# Engineering a nanobody against a Sphingobacterium response regulatory domain

The target was a response regulatory domain-containing protein from Sphingobacterium.

Target sequence: MHQHTLIVDDNRLNHFILDFLLRNSNSEIQPISYYNGFEVIEKLKQSDGPQEKFLIFLDINMPVINGWQVLEFIEESDLLENIKVIILTSEVTPQIKNRAFSYNSVINFVEKPINKEKIMELIDCE

Starting nanobody, numbered sequentially rather than by an antibody scheme: QVQLQESGGGLVQAGGSLRLSCAASGSIFRILAMGWYRQAPGKEREQVAGISSDGEIKYADSVKGRFTISRDNDTVYLQMNSLKPEDTAVYYCAALVILSRSSGRKDLYWGQGTQVTVSS

Folding the sequences together gives this model.
């Protein structure tokens, strides 16, 4: 089983921070960056089949195609069993958290800013 | 099935303008978002602009202030002003749609692309 780690966020600084933290936590992790919902949906549609697994760090607040629409795409897709999502967001309410966990792909919900200690916990959980 | 057809590309001198259009056709239930992407030779495809069904708009930093995206029903437009040689690329239209309301299935479609060439 081989897992692909994706970072999906429209803010380039968030990619730099998270990519740095992931690589320093596990040197075998080579995250792939997507800066909008169109790109990540295209990637997921092009999956090499049921043997590929994805761990996606997903920002909710993206313009045009937001994280909720990405989650809805995943929920409706044949890939659902192969995709795990960690939500990263700076705006947290109980309502947003409850909505996030209503999606079967979501395994964790984390408030920004994220640090190395939290990344280590998330990687161990997947 | 949804088909996206771009038009309006061509050759233009630096400082000039072009207007791209992309018409969606076929049996579509609702368009959630449309956008423009471009791919220059030897580079990865990048987002240029996007517009959601509720009117939210995003531009790439490299085109902000020069390009304007707009939408009229199932057609999206990209007005490109003050064009530069680095804007030379194949421009692609993309749309995220709901194919059936009862199933709620979302799918992403791409056009075939239209060449924009900006001479110095």
């Amino acid at each position: 089983m081989h897992q692909h780690t994706l970072i999906v966020d429209d803010n380039r600084l968030n990619h730099f921070i998270l990519d740095f933290l992931l690589r320093n936590s596990n040197s075998e992790i080579q995250p792939i960056s997507y800066y909008n919902g169109f790109e990540v949906i295209e990637k997921l549609k092009q999956s090499d089949g049921p043997q590929e697994k994805f761990l996606i760090f997903l920002d909710i607040n993206m313009p045009v195609i937001n994280g909720w629409q990405v989650l809805e795409f995943i929920e409706e897709s044949d890939l659902l069993e192969n995709i795990k999502v960690i939500i990263l967001t700076s705006e947290v309410t109980p309502q947003i958290k409850n909505r996030a966990f209503s999606y079967n792909s979501v395994i964790n919900f984390v408030e920004k800013p994220i640090n190395k200690e939290k990344i280590m916990e998330l990687i161990d959980c997947e | 099935q949804v088909q996206l057809q771009e038009s309006g590309g061509g050759l233009v001198q630096a400082g000039g303008s072009l207007r791209l259009s992309c018409a969606a056709s076929g049996s579509i239930f609702r368009i959630l978002a449309m956008g423009w992407y471009r791919q220059a030779p030897g580079k990865e495809r990048e987002q240029v602009a996007g517009i959601s069904s509720d009117g939210e708009i995003k531009y790439a930093d490299s085109v902000k202030g020069r390009f304007t995206i707009s939408r009229d029903n199932d057609t999206v437009y990209l007005q490109m002003n003050s064009l530069k040689p680095e804007d030379t690329a194949v421009y692609y239209c993309a749309a995220l749609v709901i194919l059936s309301r009862s199933s709620g299935r979302k799918d992403l479609y791409w056009g075939q692309g239209t060449q924009v060439t900006v001479s110095s």

All structures and binding outcomes described here were predicted by computation, and none was measured in an experiment.

## CDR2 position 58 and the far end of CDR3

In step 1, K58T/L108G made the binder less sticky toward the target in the prediction. The substitutions shortened a lysine in CDR2 and removed a hydrophobic side chain from CDR3. Neither the starting design nor the variant could be placed reliably on the target, so contacts could not explain the decline. The starting design remained the parent, the best design so far and the basis for the next step.

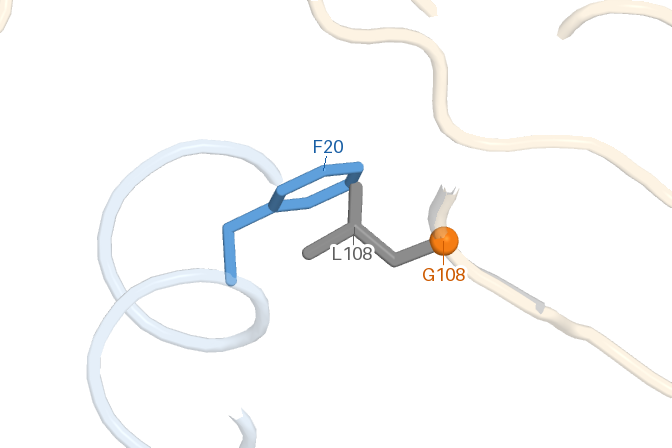
Close-up of L108G with the old binder laid onto the new pose, showing the old side chain in gray, the new residue in orange and target F20 in blue. Here and below, any dashes link polar atoms that lie close in one sampled model; the text goes by what most predictions agree on, which may be fewer bonds.

Step 2 introduced L108F alone, and predicted affinity went down. This CDR3 position stayed hydrophobic but gained a larger, rigid ring. With the binding geometry still uncertain, the loss could not be traced to any target residue, and the leucine was kept.

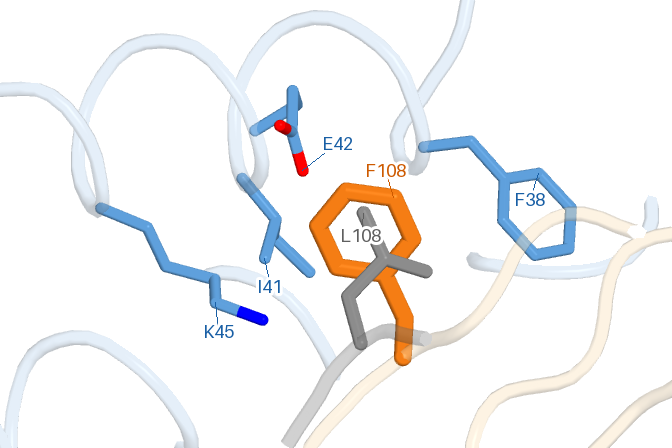
Close-up of L108F with target F38, I41, E42 and K45.

For step 3, the model suggested that D107Y hindered recognition of the target. A small acidic side chain in CDR3 had become a bulky, neutral one. Either charge or size might have mattered, but there was no dependable complex in which to judge. The parent stayed as it was.

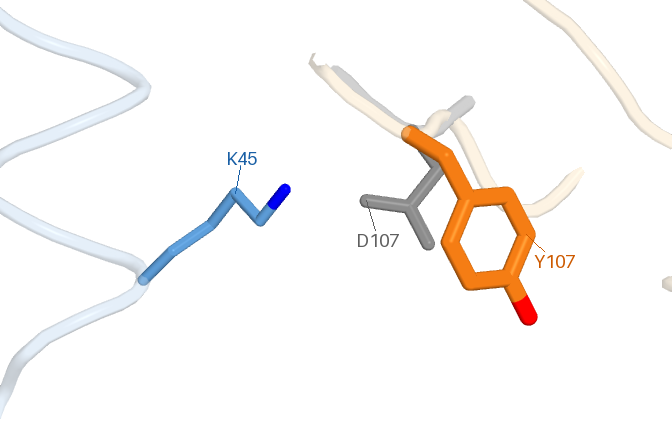
Close-up of D107Y with target K45.

K58Y, in step 4, was expected to come out ahead of the parent if tested. The binder now took up a well-defined position, with its new CDR2 tyrosine resting against P63 in a target loop. Aromatic rings pack well against proline rings, which may have helped to settle the complex in this sequence background. K58Y was carried forward.

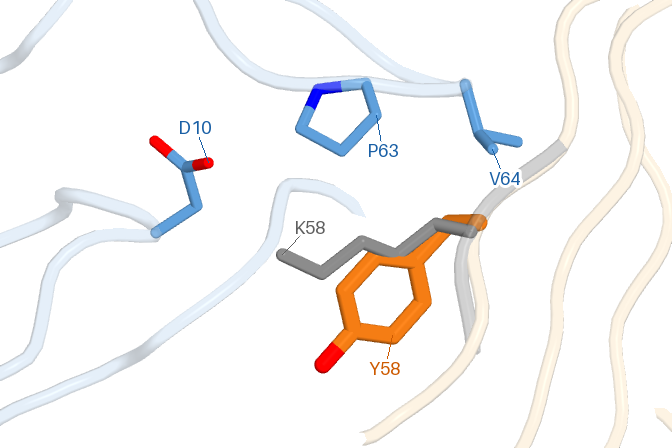
Close-up of K58Y with target D10, P63 and V64.

## The CDR3 charges and the CDR2 surface

The K106L variant of step 5 was predicted to bind about as strongly as the parent. Binder K106 had formed salt bridges with E72 and E76 on a target helix, along with a backbone hydrogen bond to E76. Leucine gave these up and lay against E72 instead. Exposed salt bridges often contribute little because their charges are also well solvated by water, so the new packing may have been a fair exchange. The parent kept its lysine.

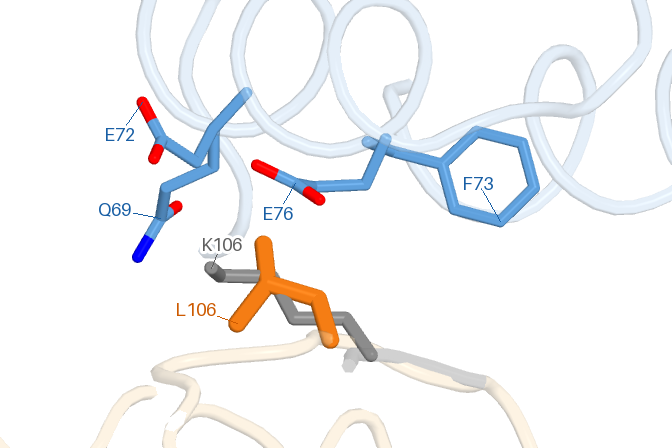
Close-up of K106L with target Q69, E72, F73 and E76.

When Y58E/K106D was applied in step 6, the modelled association with the target weakened greatly. The variant no longer had a reliable placement. It lacked the ring that had met target P63, and it carried an acid where lysine had paired with target E72 and E76. Since a neutral residue had been tolerated at binder position 106, repulsion was a more plausible cause than the missing salt bridges, although the glutamate at 58 could also have been responsible. Both substitutions were discarded.

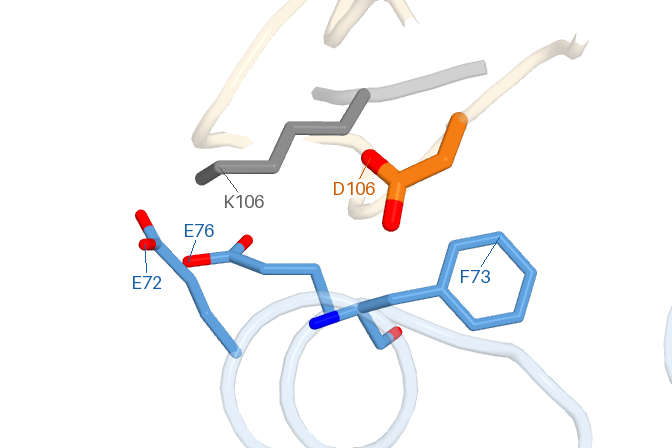
Close-up of K106D with target E72, F73 and E76.

In step 7, S52F/D107N rendered the modelled binder far less sticky toward the target. In the parent, the small S52 of CDR2 sat against target V64, while D107 of CDR3 formed a salt bridge with target K45. Phenylalanine may have been too large to fit beside the target loop, and asparagine kept the shape of aspartate without its charge. The variant had no clear binding mode, the effects could not be separated, and the parent was retained.

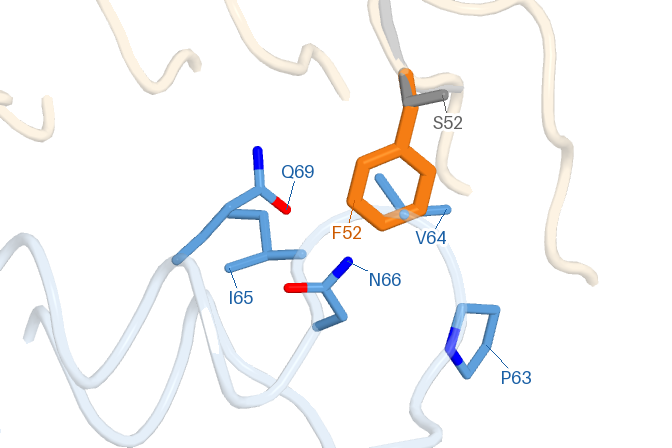
Close-up of S52F, with the variant laid onto the parent's pose, beside target P63, V64, I65, N66 and Q69.

## Around target F38, I41 and I65

Step 8 combined A94V/L96F, and predicted affinity went up. Both substitutions enlarged hydrophobic side chains in CDR3. Valine at 94 lay against target F38, as alanine had. Phenylalanine at 96 preserved the leucine's contacts with target I41 and I65 and also reached F73. Fuller coverage of this nonpolar patch was a likely reason for the gain, though neither substitution was tried alone. The double variant became the parent.

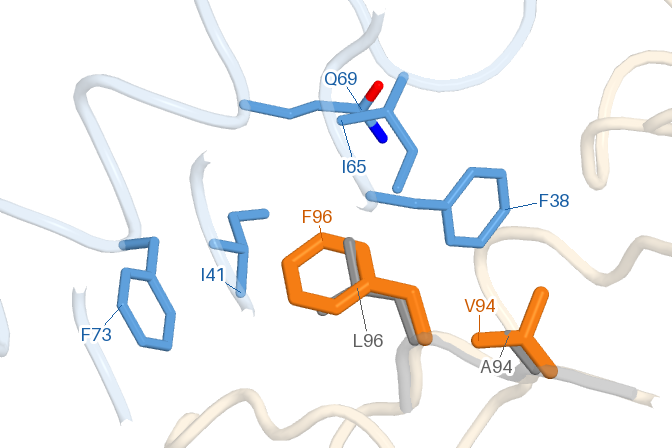
Close-up of A94V/L96F with target F38, I41, I65, Q69 and F73.

For step 9, the model suggested that A33V/D107G severely hindered recognition. Binder A33, in CDR1, had nestled against target F38 and I65, where a branched valine may have lacked room. Glycine at 107 removed the charge that paired with target K45 and probably loosened CDR3. Either change could have accounted for the loss of a well-defined complex, and neither was kept.

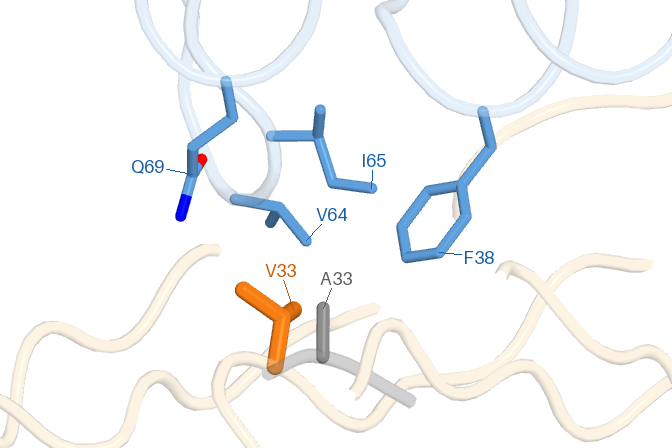
Close-up of A33V with target F38, V64, I65 and Q69.

F96S/L108F, in step 10, was expected to fall far behind the parent if tested. A small, polar serine could hardly replace the ring that had spanned target I41, I65 and F73. Binder L108 had fitted against target F38, I41 and E42 and made a backbone hydrogen bond to K45, an arrangement that a bulkier residue might disturb. L108F had already been unfavorable alone in the starting design, so both changes may have contributed. The variant could not be placed with confidence and was set aside.

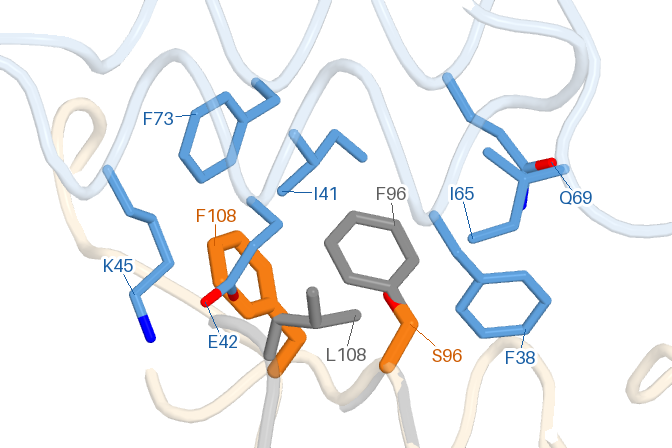
Close-up of F96S/L108F, with the variant laid onto the parent's pose, beside target F38, I41, E42, K45, I65, Q69 and F73.

The A33Y/G104N variant of step 11 was predicted to bind much less strongly. It too lacked a settled position on the target. Binder G104 in CDR3 had only grazed target E76, whereas A33 lay directly against F38 and I65. Crowding at position 33 would fit the results with both valine and tyrosine. Each had come with a second substitution, however, and replacing a glycine can itself alter a loop's shape. The parent was unchanged.

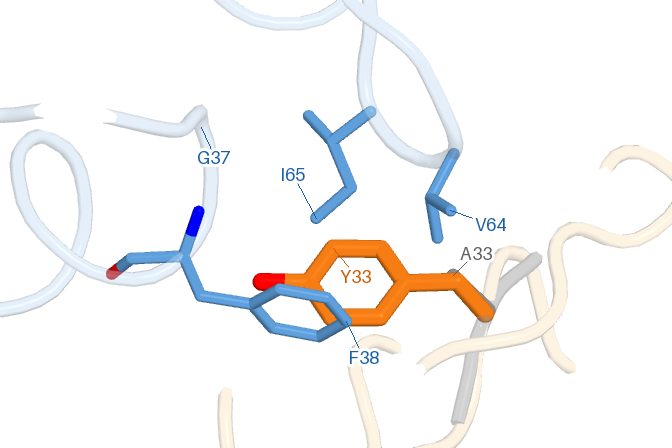
Close-up of A33Y, with the variant laid onto the parent's pose, beside target G37, F38, V64 and I65.

## The middle of CDR3

When S102R was applied in step 12, the computed association with the target weakened. Neither the binder's serine nor the arginine that replaced it made a consistent contact with the target, so the contacts did not explain the result. An indirect effect on the loop was possible. The serine was retained.

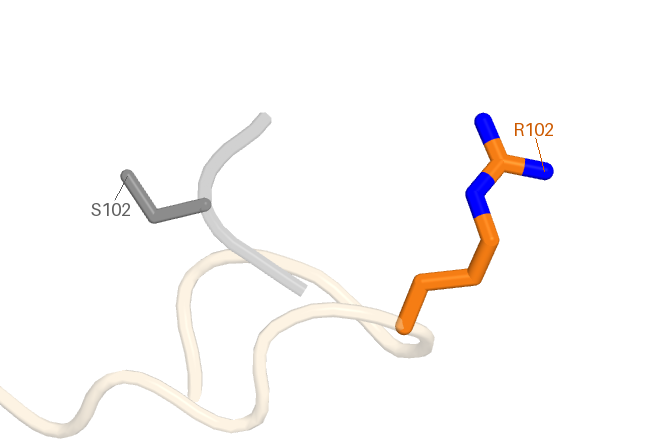
Close-up of S102R with the old binder laid onto the new pose and no target residue near enough to be drawn.

## CDR1 and the neighboring contacts

In step 13, M34S/Y58K made the binder stickier toward the target in the prediction. Binder M34 in CDR1 had just brushed target F38, and serine made similarly faint contact with F38 and V64. The restored lysine at 58 lay against target P63, showing that this contact did not require a ring. In the binder's framework, Y37 gained a hydrogen bond to target E39, while Q47 stopped packing against target N36. These shifts suggested a small resettling of the interface, but the gain could not be assigned to either substitution. Both were carried forward.

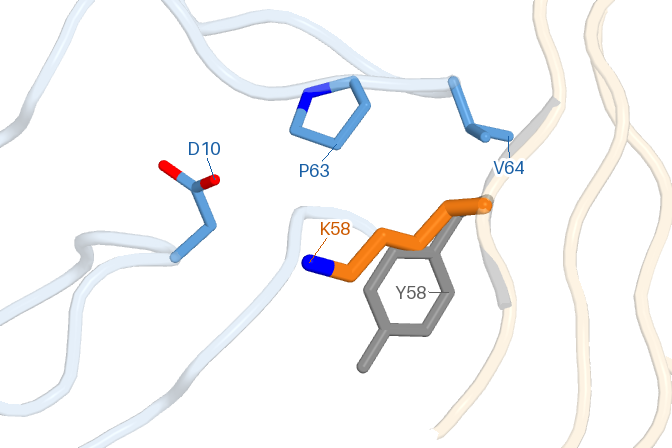
Close-up of Y58K with target D10, P63 and V64.

Step 14 introduced F96L/R105K, and predicted affinity went down. Leucine at binder position 96 still met target I41 and I65 but no longer reached F73. At position 105, lysine kept the positive charge and, like arginine, only skimmed target E76. The lost aromatic contact was therefore the likelier cause, in agreement with step 8, although again it was not isolated. The parent was kept.

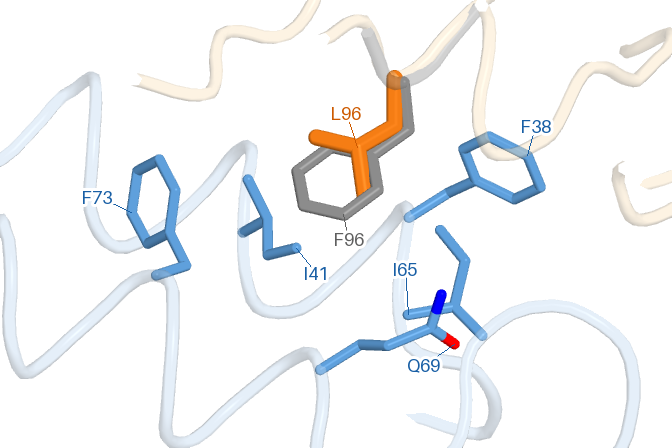
Close-up of F96L with target F38, I41, I65, Q69 and F73.

For step 15, the model suggested that G35Y/D107S greatly hindered recognition. Binder G35 in CDR1 had lightly touched target F38, so a tyrosine there may have intruded on the space that F38 occupied. Binder D107 had both packed against target K45 and formed a salt bridge with it, and serine offered no charge for that pairing. No reliable complex emerged to distinguish these explanations, and the variant was dropped.

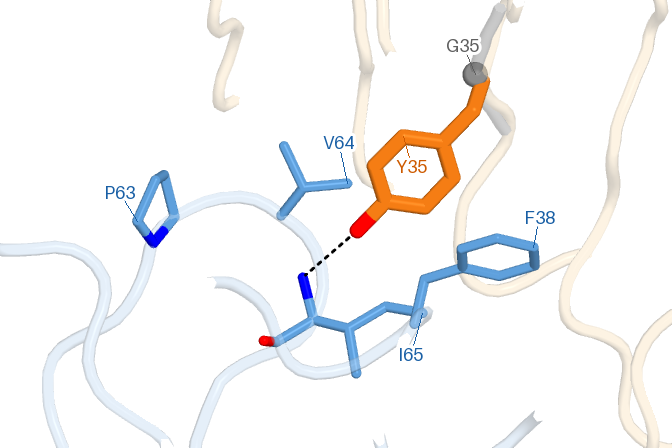
Close-up of G35Y with target F38, P63, V64 and I65.

## The interface as a whole

The best design was the one made in step 13, and its predicted binding was far better than that of the starting nanobody. It carried M34S/A94V/L96F, position 58 having returned to lysine.

Final sequence: QVQLQESGGGLVQAGGSLRLSCAASGSIFRILASGWYRQAPGKEREQVAGISSDGEIKYADSVKGRFTISRDNDTVYLQMNSLKPEDTAVYYCVAFVILSRSSGRKDLYWGQGTQVTVSS

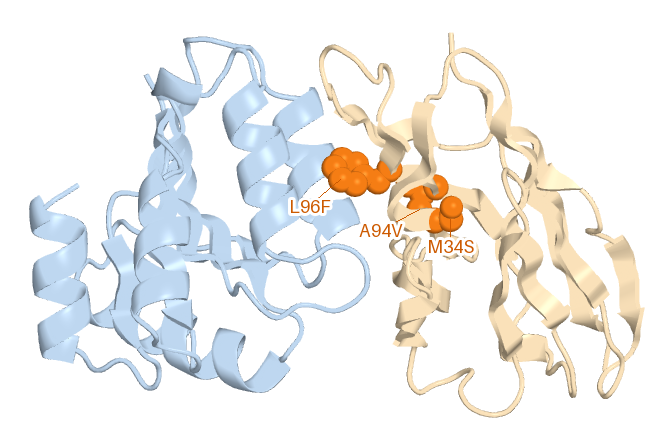
The whole final complex, with the target in pale blue, the binder in pale orange and the side chains that differ from the start as orange spheres.

The predictions favored a binder that covered the target's nonpolar patch of F38, I41, I65 and F73 with well-fitted hydrophobic side chains. In the best design, V94 met F38, the aromatic F96 reached across I41 and I65 to F73, and L108 lay against F38, I41 and E42. Variants with leucine or serine in place of F96, or with phenylalanine or glycine in place of L108, fared worse.

Polar contacts surrounded this core. Binder D107 paired with target K45, and every variant lacking that aspartate lost ground. Binder K106 paired with target E72 and E76, although leucine served about as well. From the framework, Y37 formed hydrogen bonds to target N36 and E39, Q47 to N36, and W110 to E42. CDR2 held the target's P63 and V64 through S52, E56 and position 58, where either lysine or tyrosine could lie against the proline.

The predictions also favored keeping binder positions 33, 35 and 52 small and avoiding acids at 58 and 106, though these inferences rested on paired substitutions. Arginine at 102 was disfavored on its own. Added bulk appeared useful where it extended hydrophobic packing, as around position 96, and was best avoided where CDR1 and CDR2 already lay close against the target.